Minibinder variants against a PapB/FocB family regulator

This site asks a small helical binder to handle two kinds of chemistry at once. Its helices present leucine, methionine and tyrosine side chains among charged residues, while its loops and helix ends expose polar backbone that needs hydrogen-bond partners if water is displaced. The target is a PapB/FocB family transcriptional regulator of fimbrial expression from Escherichia coli. All structures and binding outcomes here are computed, not measured.

Target sequence: MGNNDALLRVRIKQGALVPGKITEDQFCLLVEMSSIRSEKMVQALQEYLVQGKSRIAICENYNLGSSHFSISLDRLQRLSYLASQLSCYYQK

Starting binder: SEEEDRELAERGGRAIARLVQAVIEAGRKNGKNLSDEDLARIRRIGATMVRTFSQEIARDAAAANQ

The predicted pose of the binder on its target:
Amino acid sequence: MGNNDALLRVRIKQGALVPGKITEDQFCLLVEMSSIRSEKMVQALQEYLVQGKSRIAICENYNLGSSHFSISLDRLQRLSYLASQLSCYYQK
Amino acid sequence: SEEEDRELAERGGRAIARLVQAVIEAGRKNGKNLSDEDLARIRRIGATMVRTFSQEIARDAAAANQ
């Protein structure tokens, strides 16, 4: 196992949202706990995080600004990070 | 609207409070001995979530007024 694999596993334990690796159930829970209200943005984020599609193609297809997409993604990432900080209090 | 933003912030705050309580309850059910410091940190993380949520709503409201 290389250093990149070890760094990725650390980031995942810290709640990093790896594109294409997020289950639909996890994505829906994150969105429900978030301030994101736009159905267009939610679907775009789902295609990125759950399906692993290219963010450039997604932003073009949904007519979304790249900055707006990045801000929304950062909101989910920060939420996921904070949620990950709680796991040691209830995991066996 | 300002009323819709307030309602969203209140719902977010309640959801986060329920999450904090669920973490504490699940920890105790799983045999964790949650010290006063552990409880304080859990509540601090929850407070950070609430503050972040409120800032995001405020930022979106400010952007809509431009």

The binder has two helices joined by a loop. Its Leu19, Val23, Ile42, Ile45 and Met49 cover a stretch of target comprising Leu82, Ala83, Leu86, Tyr89 and Tyr90, while its Asp5 and Asp60 form salt bridges with target Arg37 and Arg75, respectively. Each mutant is made from and compared with the parent sequence, meaning the best design so far. Mutations are always in the binder.

Leu34→Phe with Asp60→Ile makes predicted affinity fall sharply. In the parent sequence, loop residue Leu34 rests against target Tyr89, and Asp60 in the second helix pairs with target Arg75. The mutant cannot be placed reliably. Isoleucine cannot keep the salt bridge and phenylalanine may crowd the tyrosine, so either could be responsible.

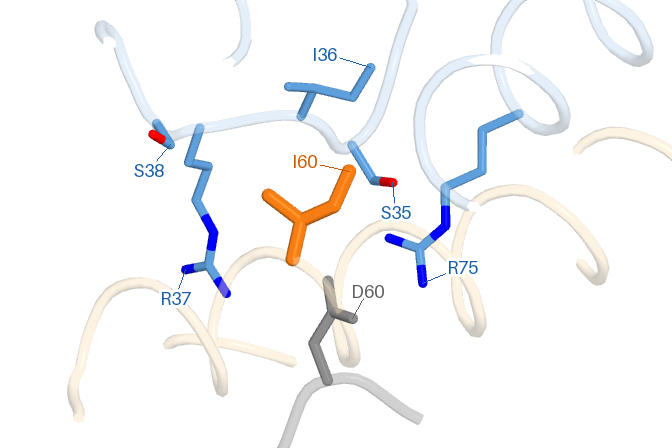
Asp60→Ile, with the mutant laid onto the parent pose near target Ser35, Arg37 and Arg75; the old side chain is gray, the new one orange and target residues blue. Only one of the repeated predictions is pictured each time, with dashes for its possible hydrogen bonds; the text counts only contacts that most of the models share.

Asn30→Tyr with Glu56→Arg is far inferior by the score. Asn30, in the first helix, hydrogen-bonds to the backbone of target Tyr90, while Glu56, in the second, bonds to target Ser35 and lies against Arg75. No dependable structure emerges for the mutant, but arginine beside arginine suggests repulsion, and tyrosine may be too long to replace the asparagine's bond.

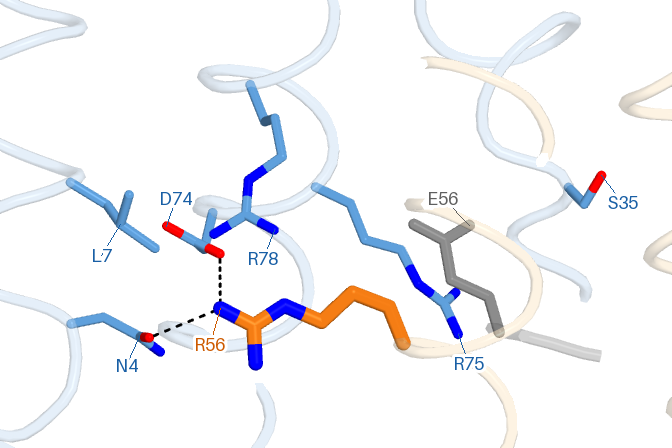
Glu56→Arg with target Ser35, Asp74, Arg75 and Arg78.

Val23→Thr is predicted to bind much more tightly. Valine in this first-helix position contacts target Leu86 and Tyr90. Threonine keeps that packing, reaches Tyr89 and hydrogen-bonds to Tyr90 through both side chain and backbone. A hydroxyl on a similarly branched side chain probably suits this partly polar tyrosine edge. Farther away, binder Arg11 gains bonds to the backbone of target Val31, Glu32 and Ser34, although binder Lys32 and Arg41 give up some contacts. This mutant becomes the parent sequence.

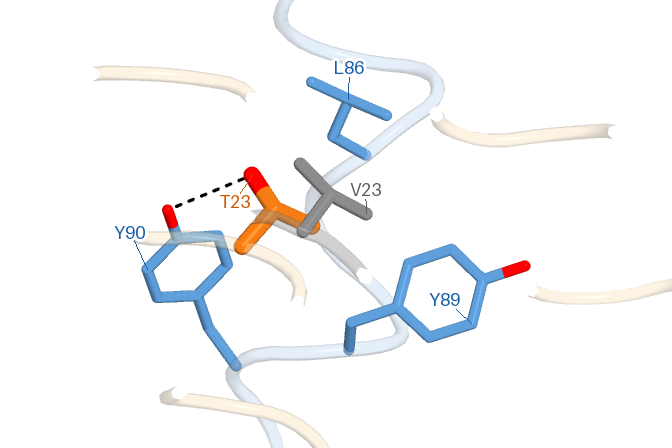
Val23→Thr with target Leu86, Tyr89 and Tyr90.

For Ile42→Trp, the predicted effect is strongly negative. Ile42 in the second helix sits against target Tyr89, and with tryptophan there the complex has no trustworthy arrangement. The indole is probably too bulky for the space.

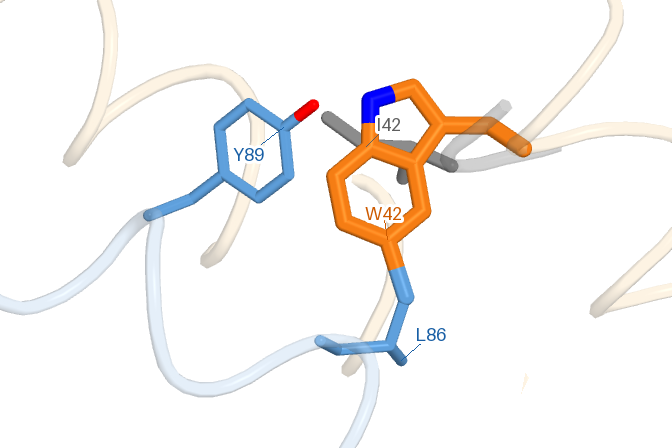
Ile42→Trp beside target Leu86 and Tyr89.

With Arg11→Lys and Leu34→Val, predicted affinity falls steeply. From the first helix, Arg11 hydrogen-bonds to the backbone of target Val31, Glu32, Ser34 and Ile36, whereas lysine holds no lasting contact. Valine likewise loses the leucine's contact with target Tyr89. Positive charge may be insufficient without arginine's broad array of hydrogen-bond donors, though the shortened loop residue could share the blame.

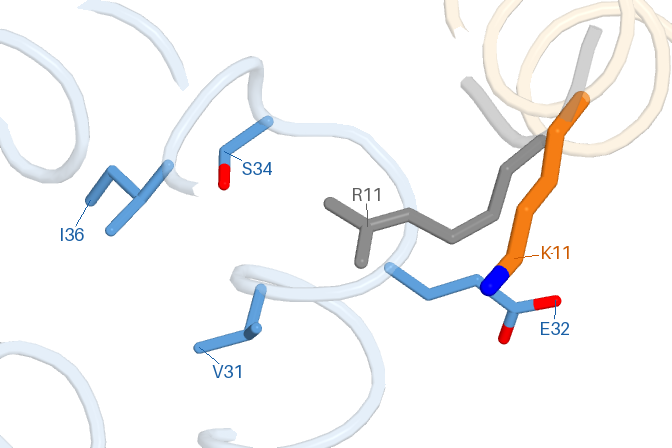
Arg11→Lys with target Val31, Glu32, Ser34 and Ile36.

The mutant carrying Ala15→Tyr and Asn30→Asp is predicted to bind more weakly. Ala15 in the first helix touches target Glu32 and Met33; tyrosine bonds to Glu32 but leaves Met33. Aspartate loses the bonds Asn30 makes to the backbone of target Tyr89 and Tyr90, plausibly because its side chain cannot donate hydrogen bonds, and only grazes Gln91 and Lys92. The salt bridge from binder Arg18 to target Glu32 also disappears.

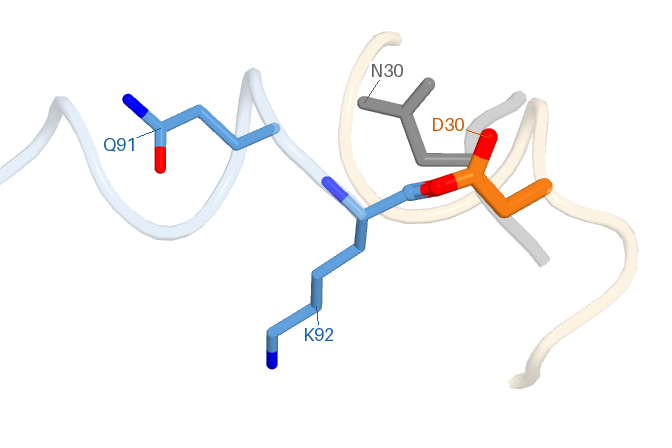
Asn30→Asp near target Gln91 and Lys92, with the old binder laid onto the new pose.

Arg11→Met with Ile57→Thr has a large negative predicted effect. Methionine is long but lacks side-chain donors, and it merely brushes target Glu32. Ile57 in the second helix has only a marginal contact with target Ser35 to lose, so the missing arginine bonds seem the likelier cause. Binder Glu56 also loses its bond to Ser35.

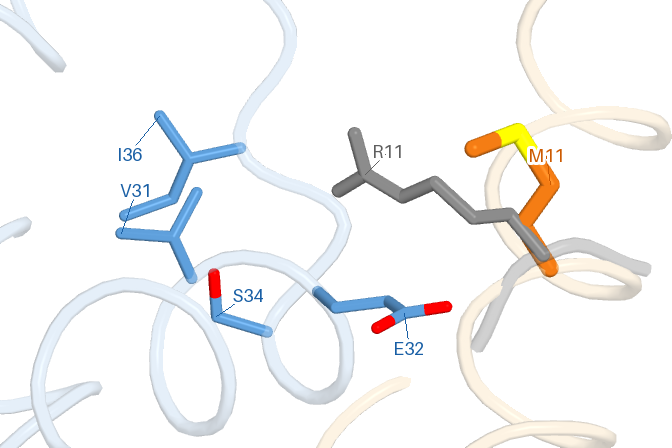
Arg11→Met with target Val31, Glu32, Ser34 and Ile36.

Leu8→Ile and Ala26→Trp, both in the first helix, give a mutant far inferior by the score. Isoleucine keeps the leucine's contacts with target Ser35 and Arg37, and tryptophan extends the alanine's packing from target Tyr90 to Tyr89 as well. However, binder Gly27 and Asn30 lose their hydrogen bonds to the backbone of this tyrosine pair. The large ring may hold the helix end away from the target.

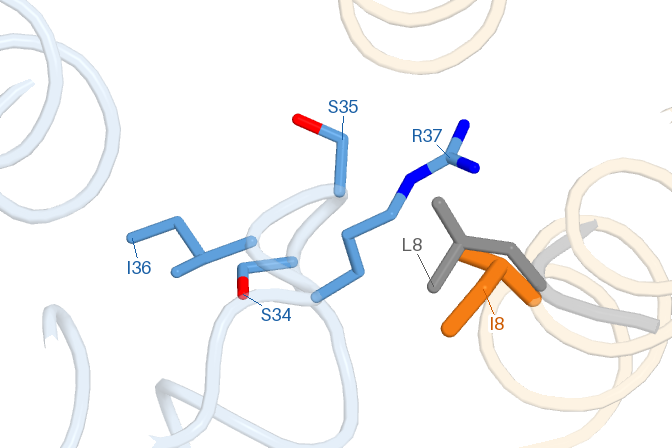
Leu8→Ile beside target Ser34, Ser35, Ile36 and Arg37.

Arg11→Glu alone is predicted to bind much more weakly. Glutamate finds no stable partner where arginine bonded to the target backbone, and the salt bridge from binder Asp5 to target Arg37 is lost too. This mutation isolates position 11 and, in keeping with the lysine and methionine mutants, suggests that backbone carbonyls here favor a guanidinium group.

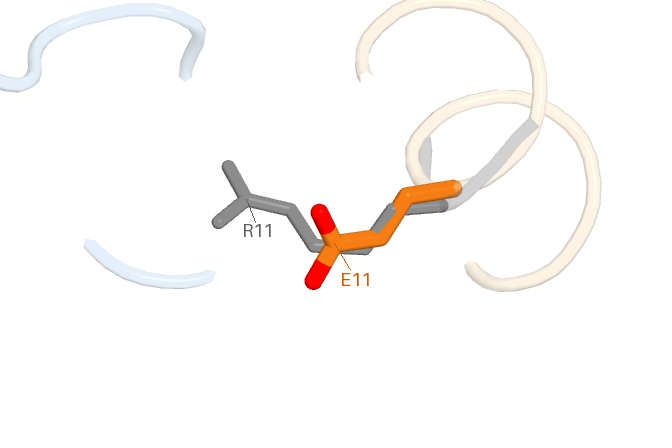
Arg11→Glu, with the old binder laid onto the new pose and no target residue near enough to draw.

With Gly12→Ser and Arg41→Tyr, predicted affinity rises. Gly12 in the first helix scarcely reaches target Glu32 and Met33, while serine nestles against Met33 and hydrogen-bonds to its backbone. In the second helix, tyrosine trades the arginine's bonds to target Gln85 and Tyr89 for packing against Gln85. The serine bond is an appealing explanation, but neither mutation is tested alone. Both are carried into the new parent sequence.

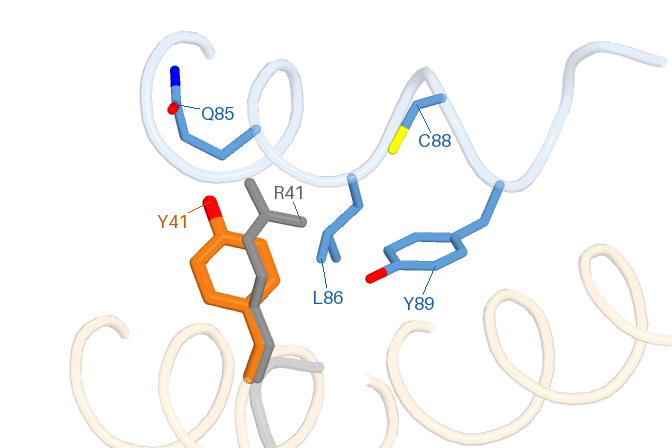
Arg41→Tyr with target Gln85, Leu86, Cys88 and Tyr89.

Glu56→Trp leaves predicted affinity essentially unchanged. The glutamate's hydrogen bond to target Ser35 gives way to ring packing across Ser35, Arg75, Arg78 and Leu79, and binder Glu4 gains a salt bridge with target Arg37. The added contact may simply offset the lost polar interaction. The parent sequence keeps Glu56.

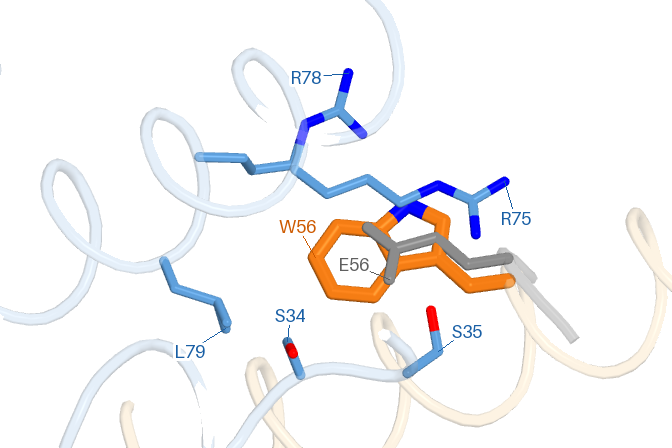
Glu56→Trp with target Ser35, Arg75, Arg78 and Leu79.

Met49→Leu is about level with the parent sequence by the score. At this second-helix position, leucine retains contact with target Met33, Leu79 and Leu82 but not Ala83. The patch appears to accept either hydrophobic side chain, and the mutation is not carried forward.

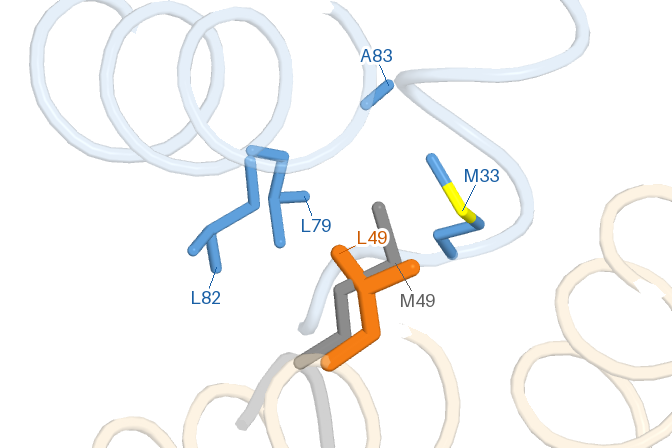
Met49→Leu among target Met33, Leu79, Leu82 and Ala83.

For Ser12→Asp with Arg18→Lys, the predicted effect is heavily negative. In the parent's first helix, Ser12 bonds to the backbone of target Met33 and Arg18 pairs with target Glu32. The mutant's placement is uncertain. Aspartate would bring negative charge near Glu32 and backbone carbonyls, and lysine might reproduce the salt bridge poorly.

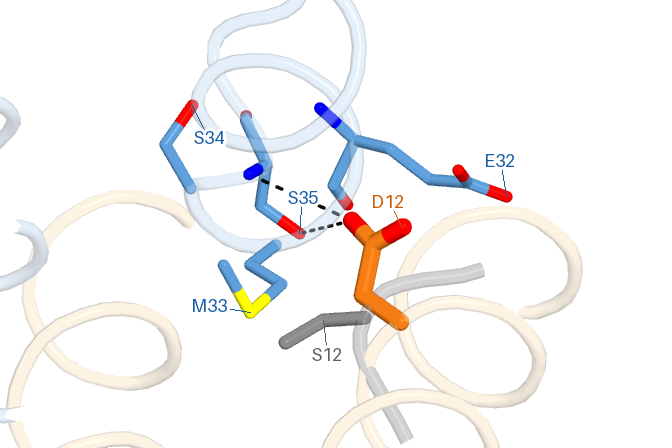
Ser12→Asp near target Glu32, Met33, Ser34 and Ser35.

Ile16→Leu with Met49→Leu is predicted to bind far more weakly. Ile16 and Met49 meet target Met33 from different helices, and the mutant yields no reliable binding geometry. Since Met49→Leu alone is neutral, suspicion falls on the altered branching at position 16, or on the two leucines fitting poorly together.

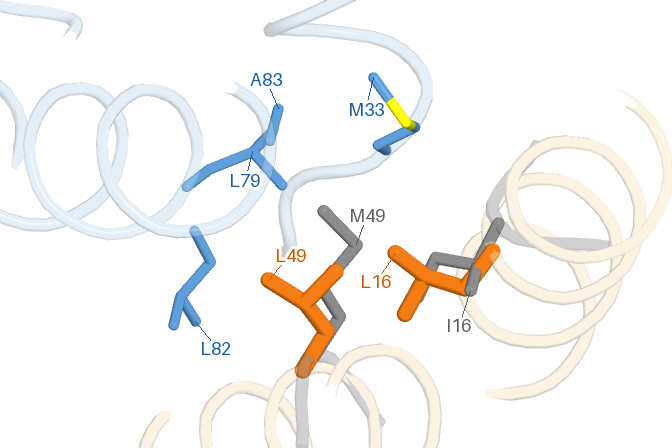
Met49→Leu and Ile16→Leu with target Met33, Leu79, Leu82 and Ala83.

When Ala15→Lys is paired with Asp38→Phe, predicted affinity falls a long way. Ala15 lies close against target Glu32 and Met33, and Asp38 in the second helix hydrogen-bonds to target Tyr89. The mutant's contacts are unresolved, but lysine may lack room despite the nearby acid, and phenylalanine cannot make the aspartate's bond.

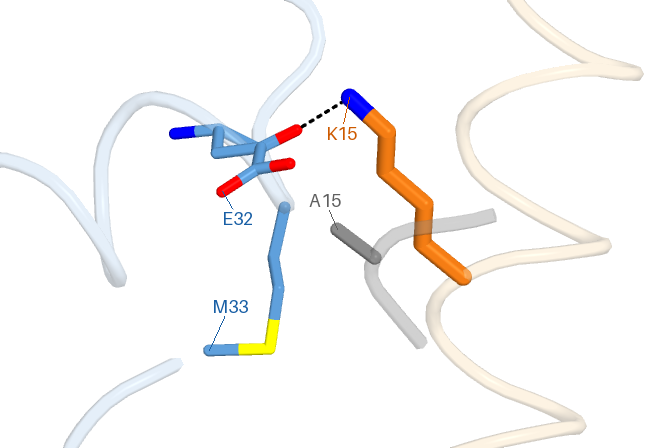
Ala15→Lys beside target Glu32 and Met33.

Glu56→Trp with Asn65→Asp has a roughly neutral predicted effect. Tryptophan again exchanges the bond to target Ser35 for broader packing, and position 65, at the end of the second helix, makes no persistent target contact as either residue. The parent sequence stands.

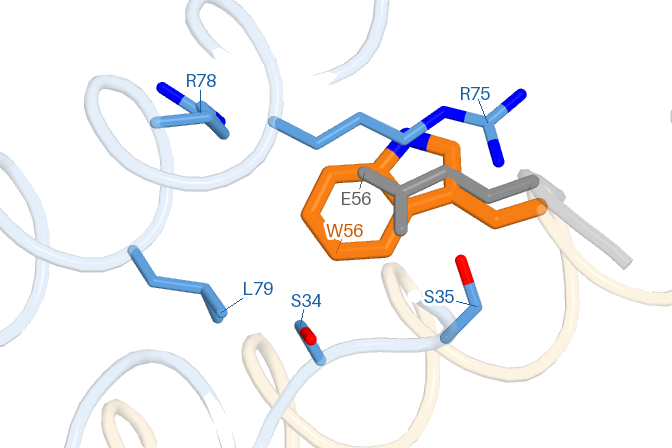
Glu56→Trp with target Ser34, Ser35, Arg75, Arg78 and Leu79.

The best design overall carries Gly12→Ser, Val23→Thr and Arg41→Tyr, and is predicted to bind much more tightly than the starting binder.

Best sequence: SEEEDRELAERSGRAIARLVQATIEAGRKNGKNLSDEDLAYIRRIGATMVRTFSQEIARDAAAANQ

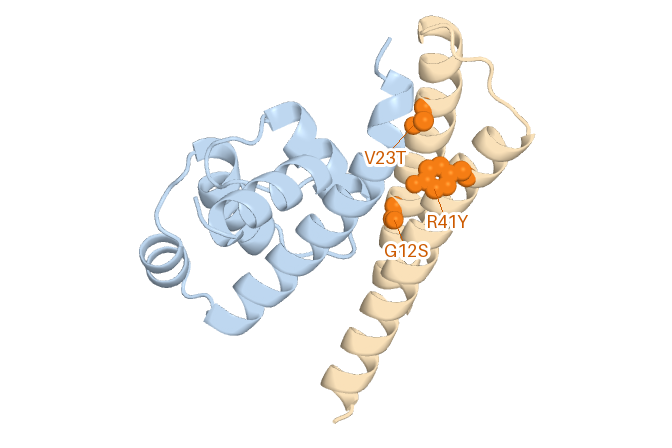
The whole final complex, with the target pale blue, the binder pale orange and side chains that differ from the start as orange spheres.

The predictions favor a hydrophobic center flanked by hydrogen bonds to the target backbone. On one side, they favor binder Arg11 and a small polar Ser12 against the target segment from Val31 to Ile36, with salt bridges from binder Asp5 and Arg18 nearby. On the other, they favor Thr23 and the amide of Asn30 at target Tyr89 and Tyr90, with binder Leu34, Asp38 and Ile42 around Tyr89 and binder Tyr41 against Gln85. Between them, medium-sized hydrophobic residues at binder positions 16, 19, 45 and 49 cover target Met33, Leu79, Leu82 and Leu86.

Leucine at binder position 49 or tryptophan at 56 is tolerated without predicted gain. The clearest things to avoid are an acid in place of Arg11 and tryptophan at 42. Paired mutations argue, less directly, against other replacements of Arg11 or Asn30, bulk at 15 and 26, an acid at 12, reshaping Ile16 or Leu34, and putting positive charge near target Arg75 or removing its salt bridge.